Changing a minibinder against a SnoaL-like domain-containing protein from Flavobacteriales

Target sequence: MKKLSFLLAFMFCFFAVKAQKAEQQLDQLMTSWHKAAAKADFNAYFGLLHEKSIYMGTDATERWTKPEFISFAKPYFDRGTAWNFTAVDRHISFSKDGNTAWVDEILDTKNMSLCRGSGVLIKENGKWKIIQYVLSMTVPNNLANDVTKIKTPEEGKVLKDFQSKK

Starting binder: SEDEKGFLILASLPKDPAYYEEKEKLFLEIKSRLKDPLKFRKLVRIFAGVYIGLDTEEAVERLLSFVEKNAPEYLPDVKRQVINFFQ

Predicted structure:
Amino acid sequence: MKKLSFLLAFMFCFFAVKAQKAEQQLDQLMTSWHKAAAKADFNAYFGLLHEKSIYMGTDATERWTKPEFISFAKPYFDRGTAWNFTAVDRHISFSKDGNTAWVDEILDTKNMSLCRGSGVLIKENGKWKIIQYVLSMTVPNNLANDVTKIKTPEEGKVLKDFQSKK
Amino acid sequence: SEDEKGFLILASLPKDPAYYEEKEKLFLEIKSRLKDPLKFRKLVRIFAGVYIGLDTEEAVERLLSFVEKNAPEYLPDVKRQVINFFQ
Repeated sequence: MKKLSFLLAFMFCFFAVKAQKAEQQLDQLMTSWHKAAAKADFNAYFGLLHEKSIYMGTDATERWTKPEFISFAKPYFDRGTAWNFTAVDRHISFSKDGNTAWVDEILDTKNMSLCRGSGVLIKENGKWKIIQYVLSMTVPNNLANDVTKIKTPEEGKVLKDFQSKK
Repeated sequence: SEDEKGFLILASLPKDPAYYEEKEKLFLEIKSRLKDPLKFRKLVRIFAGVYIGLDTEEAVERLLSFVEKNAPEYLPDVKRQVINFFQ
């Protein structure tokens, strides 16, 4: 009974170390990805995106495939600065088989105050790539009514565009 | 997709005023076959970025005149994009 208990404890420690290493790897990947935009490093930034990736910006109409996102982003990268986001909080979770991960983060931004980033990563051939990322401006609860009043007229036009897709 | 190929071509046209007519012709060609208003908003944003990326007052003035004539409902969005690029 003591020898079996030691074996079970050893196996739990081994799996915990592997999970911590994978979490650190993805934390570094997400940080490197944001730094690549801040340095306008096109190949580093888009090289971390899966070919089927979807990027959703803060505007409700911004759902970008990878080719669309490259087309939109090119002028920002060409000028030598794109966007500079700094994660001040990040959490990473893994699927049971360890080949899918999801991230949520709070980003300090200069032009949008706090944003929430949320993403999905997929591991293929030993390499992690971002396959989905959503960027959202956050709204303090005590300001929610004011923000709603401000954005509603413009989002009314956007809503009609979504409804007209039928 | 065909729309994505058109967007990439538009975004890759040279940074040169000699290409304004080619950019504008390609915009109108893509617009003529787009049925999805959300894709049209993306086209306008990509198109605007191409002019803003030339980084001249003349390019911005040409962009705003073209949008006012051909996509006036999006002129406020394009003006905001100009401001955001130069912040």

None of these binders was made or assayed; all structures and binding effects are predictions.

Trial 1 combined V50T and I52V in the binder's third helix and gave a much poorer predicted binder than the starting design. V50 had only grazed target P75, I52 had made no lasting contact, and the variant could not be placed reliably on the target. Such sparse contacts did not explain the loss.

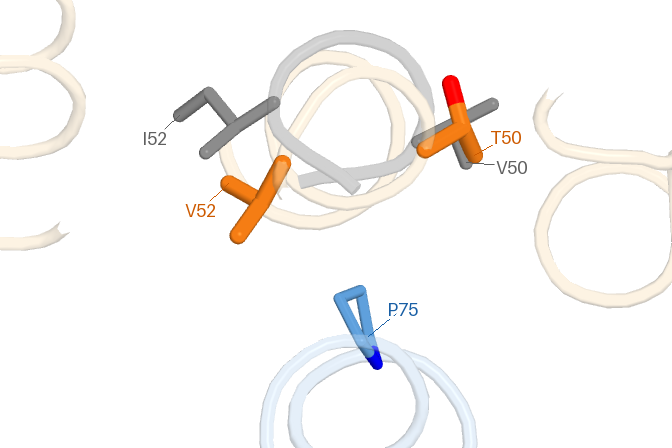
V50T and I52V overlaid on the earlier pose near target P75, with old side chains gray, new ones orange and target residues blue. Each close-up shows one of several predicted models, with close polar atoms joined by dashes; some don't hold up in repeat predictions, and the text doesn't count them.

Trial 2 made D77E and F85E in the fifth helix, and predicted affinity was far lower. D77 had lain near the like-charged target E154, while F85 had rested against target P75, Y76 and R79, with a backbone hydrogen bond to R79. No dependable binding mode remained. Replacing a packed aromatic ring with a charge was plausibly costly, although neither change was tried alone.

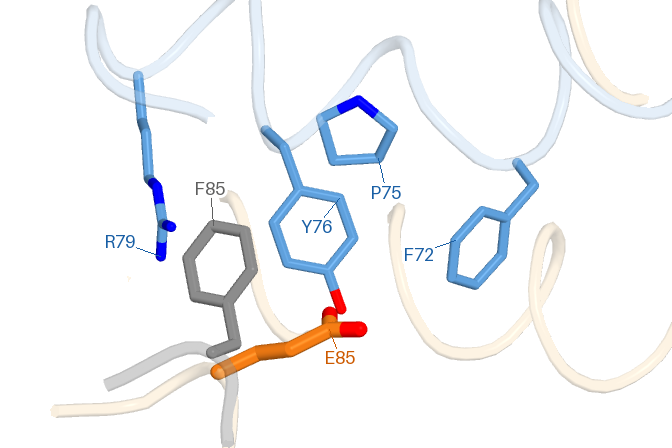
F85E overlaid on the earlier pose, with target F72, P75, Y76 and R79.

In trial 3, F40K in the third helix was predicted to be strongly deleterious. F40 had no consistent target contact, yet lysine left the binder's placement uncertain. The ring may have supported the binder's own fold.

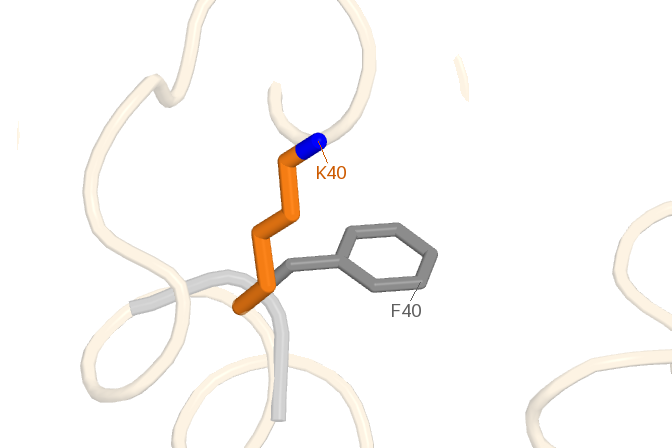
F40K overlaid on the earlier pose, with no target residue near enough to draw.

A11G, in the first helix, was expected to hurt greatly in trial 4. Alanine had sat against target S71, whereas glycine only brushed S71 and K74. Binder E4 also lost target P67, and binder L38 lost target K165. Removing the methyl group probably cost both a close fit and some helix stability.

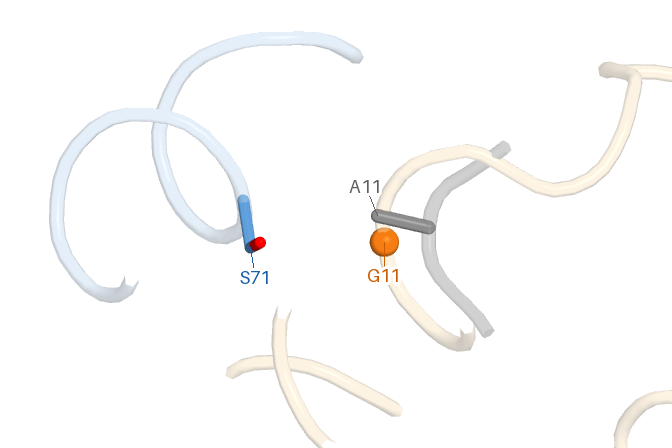
A11G beside target S71.

Trial 5 paired F7S in the first helix with I46T in the third, producing a far poorer predicted binder. F7 had leaned on target E68, and I46 on target W64, S71 and F72. No convincing complex emerged. Smaller, polar side chains presumably covered this partly aromatic surface less well, though the blame could not be divided.

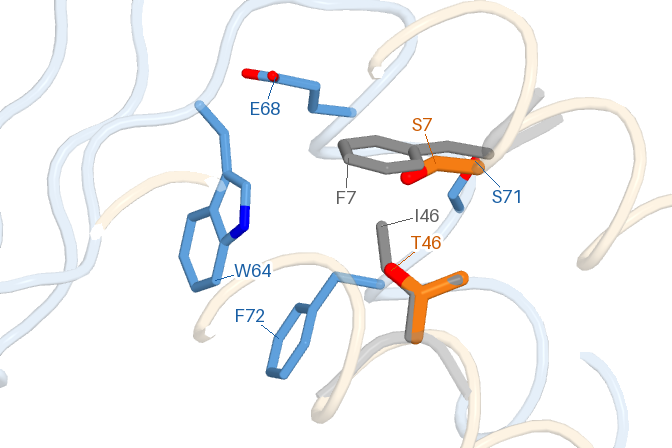
I46T and F7S with target W64, E68, S71 and F72.

Trial 6 introduced R41Y in the third helix, and predicted affinity was much lower. Arginine had touched target T61 and formed a salt bridge with target D161; with tyrosine, the binder had no well-defined position. In this sequence background, nothing appeared to compensate for the missing charge pair.

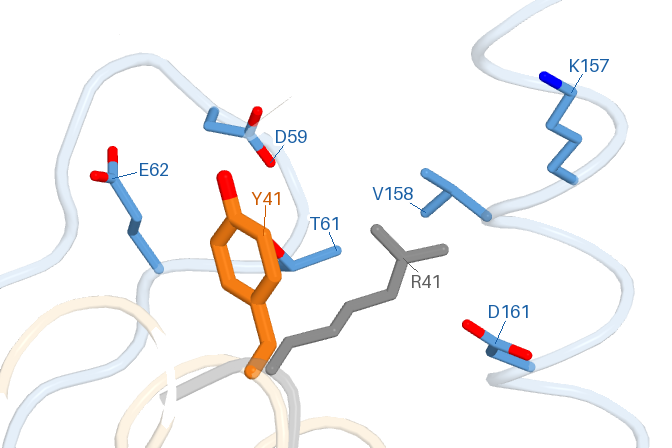
R41Y overlaid on the earlier pose, with target residues including T61 and D161.

In trial 7, R45P in the same helix was predicted to be highly deleterious. R45 had made a salt bridge with target D59, hydrogen-bonded to T61 and lain against W64 and F72. Proline kept only F72. Binder L8 and A11 also lost interactions with target S71, and binder L38 shifted from target T61 to D161. Proline could not replace arginine's polar bonds and may have distorted the helix.

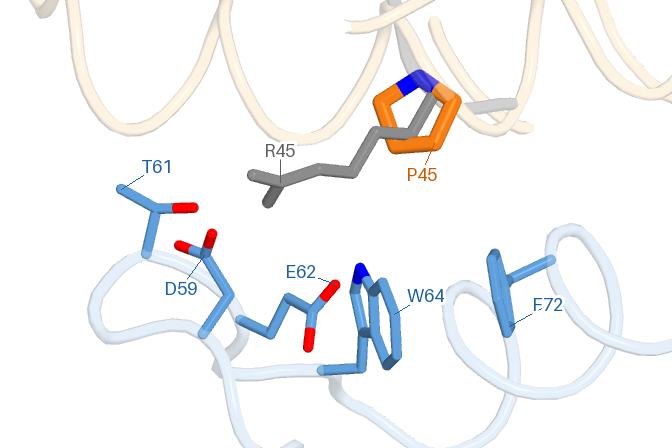
R45P with target D59, T61, E62, W64 and F72.

Trial 8 tried L38M, also in the third helix, and yielded a much poorer predicted binder. Leucine had nestled among target T61, F162 and K165, but the methionine variant could not be positioned with confidence. Both residues are hydrophobic, so shape or flexibility probably mattered here.

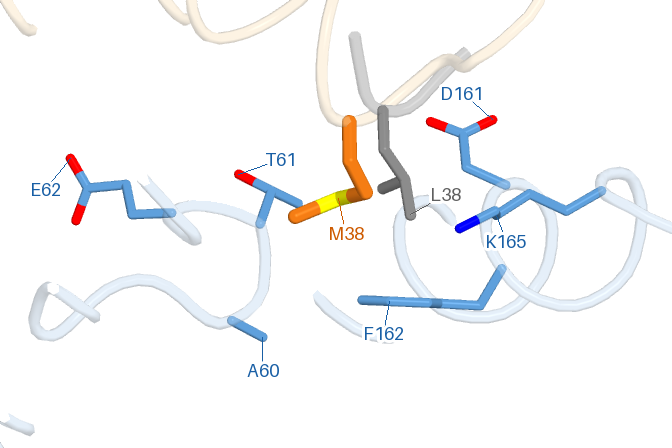
L38M overlaid on the earlier pose, with target residues including T61, F162 and K165.

The first-helix changes E4H and L8V were together expected to hurt severely in trial 9. E4 had hydrogen-bonded to target T65 and touched P67, despite the nearby negative charge of target E68. L8 had contacted target P67 and I70, with a backbone hydrogen bond to S71. The variant's binding mode was unresolved. Losing the glutamate's hydrogen bond or the leucine's reach could have been responsible.

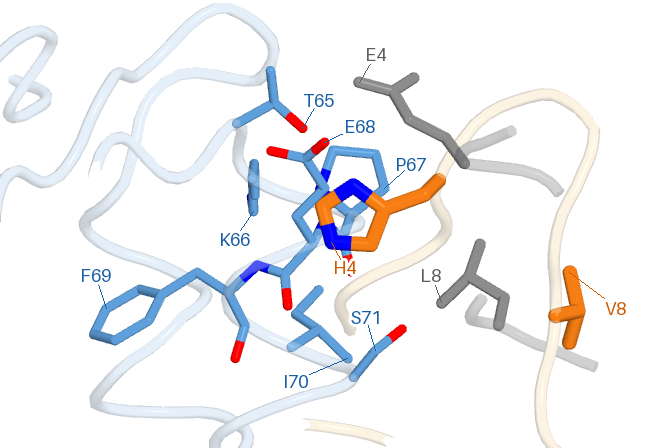
E4H and L8V overlaid on the earlier pose, with target T65 through S71.

With F85W in trial 10, predicted affinity was far lower. Tryptophan still met target Y76 and R79 but gave up P75 and the backbone hydrogen bond to R79, while binder L38 lost target T61. The larger ring apparently fitted this site less well.

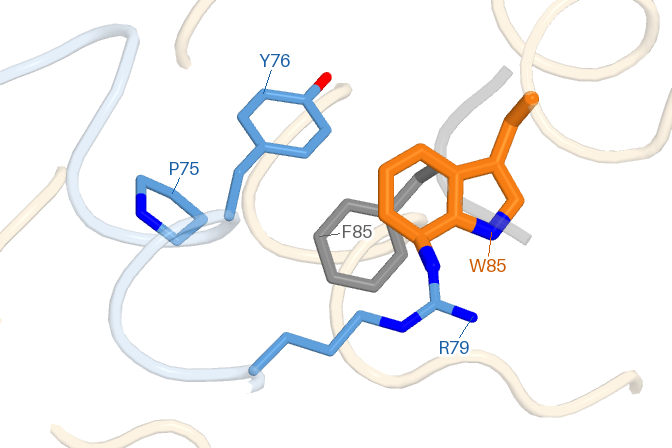
F85W with target P75, Y76 and R79.

Trial 11 made A11S, still on the starting design, and was predicted to be strongly deleterious. Alanine's contact with target S71 gave way to an uncertain complex. As with glycine, small size was not enough, suggesting a need for alanine's nonpolar, helix-favoring character.

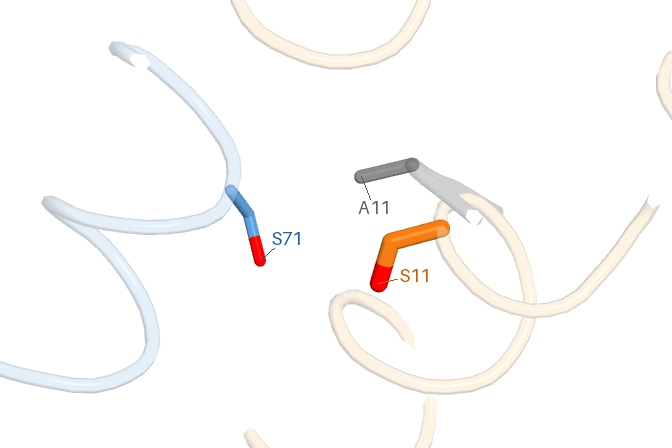
A11S overlaid on the earlier pose beside target S71.

Trial 12 placed K15L in the loop after the first helix and gave a better predicted binder. Lysine had scarcely reached target D78, whereas leucine settled against it. Binder V50 now packed against target P75, and binder I52 gained contact with target Y76 and a backbone hydrogen bond to R79, although binder L8 lost target P67. A lysine near an aspartate might look favorable, but the compact nonpolar residue seemed to seat this region more closely. K15L was carried forward in the best design so far.

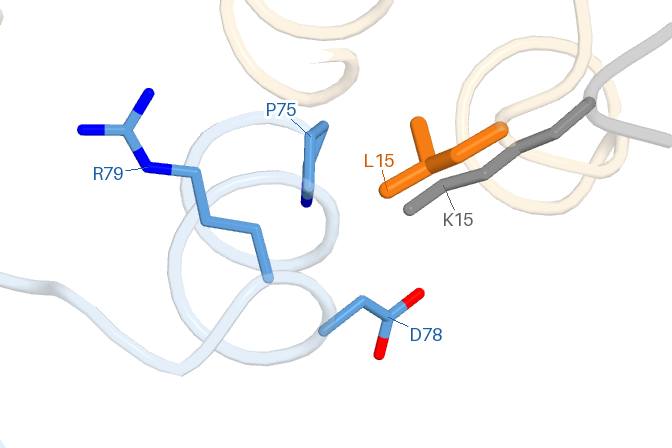
K15L with target P75, D78 and R79.

Trial 13 added A11F to that design, and predicted affinity was much lower. Phenylalanine still touched target S71, and binder F85 picked up target P75, but binder E4 lost its hold on target T65 and P67 and its proximity to E68. The bulky ring may have levered the start of the first helix away.

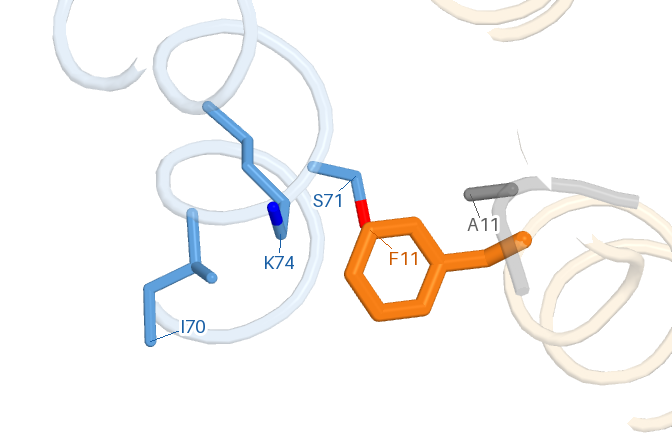
A11F with target I70, S71 and K74, the old binder overlaid on the new pose.

In trial 14, the loop change D36W was expected to hurt greatly. In the best design so far, D36 had only skimmed target K165; tryptophan lay against both K165 and K166. Binder L38 exchanged target K165 for D161, binder L8 gained target P67 but lost its backbone hydrogen bond to S71, and binder F85 gained target P75. The new packing may have come at the expense of better-placed interactions.

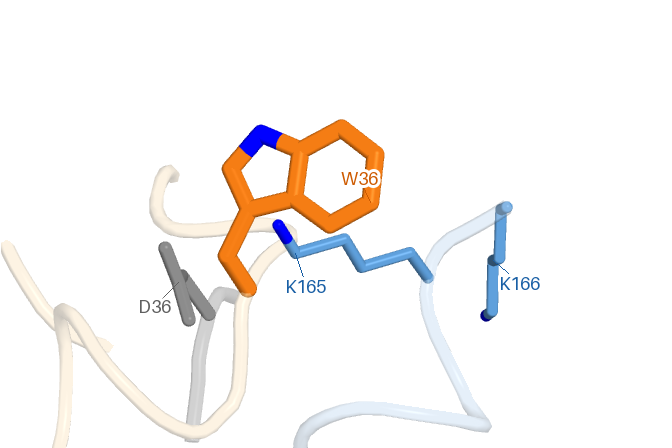
D36W with target K165 and K166.

Trial 15 combined E4V and L38I, giving a poorer predicted binder than the best design so far. Valine kept none of E4's contacts with target T65, P67 and E68. Isoleucine retained leucine's partners and added target D161. Binder R41 gained a salt bridge with target E154, but binder L8, K42 and V50 lost interactions with target S71, E68 and P75, respectively. The contacts pointed toward E4V as the cause, though it was not isolated.

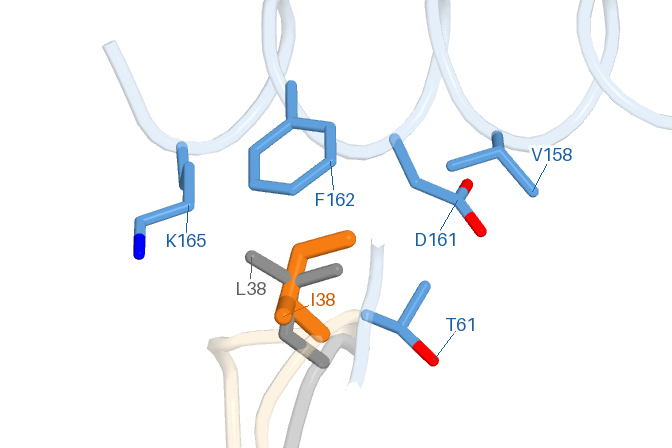
L38I with target T61, V158, D161, F162 and K165.

Trial 16 combined S12N in the first helix with R41Y, and predicted affinity was higher than with K15L alone. Asparagine rested against target K74, which serine had hardly reached. Tyrosine kept the contact with target T61 and replaced the salt bridge to D161 with packing and a hydrogen bond. Binder F85 gained target F72 and W83, while binder L38 lost target T61 and binder I52 lost its backbone bond to target R79. R41Y alone had been strongly deleterious in the predictions, so its effect apparently depended on S12N, K15L or both. Neither new change could be credited separately, and both were kept.

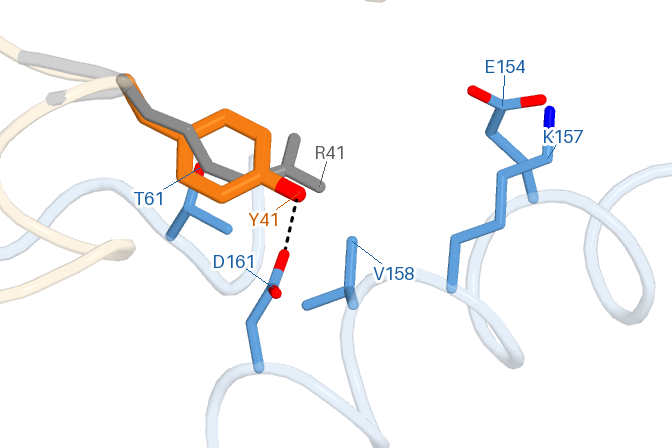
R41Y with target T61, E154, K157, V158 and D161.

The best design overall carried S12N, K15L and R41Y. It was a far better predicted binder than the start, with a confidently modelled interface.

Final binder: SEDEKGFLILANLPLDPAYYEEKEKLFLEIKSRLKDPLKFYKLVRIFAGVYIGLDTEEAVERLLSFVEKNAPEYLPDVKRQVINFFQ

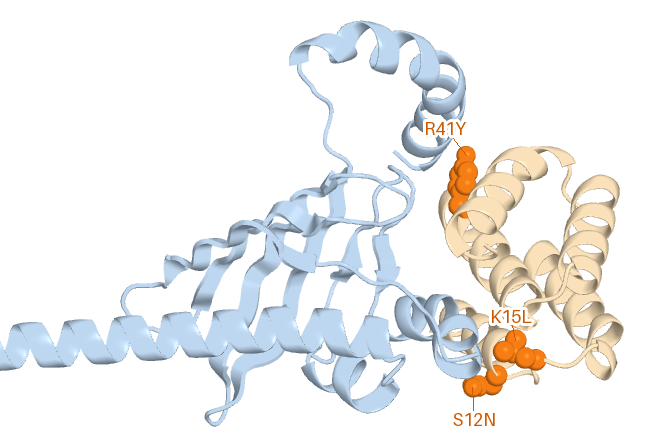
The final complex, with the target pale blue, the binder pale orange and the S12N, K15L and R41Y side chains as orange spheres.

The predictions favored a binder whose third helix combined hydrophobic packing with well-placed charges: I46 against target W64 and F72, L38 against target F162 and K165, and positive K42 and R45 paired with target E68 and D59. In the first helix they favored a hydrogen-bonding E4 at target T65, retention of the hydrophobic F7 and L8, and alanine at position 11 facing target S71. Phenylalanine at binder position 85 suited target F72, Y76 and W83, and leucine at position 15 ended up against target P75. Tyrosine at position 41, bonded to target D161, was favored only alongside L15 and an N12 that reached target K74. The predictions argued against glycine, serine or a bulky ring at binder position 11, proline at 45, lysine at 40, methionine at 38, tryptophan at 36 or 85, and combinations that made the hydrophobic contact residues polar.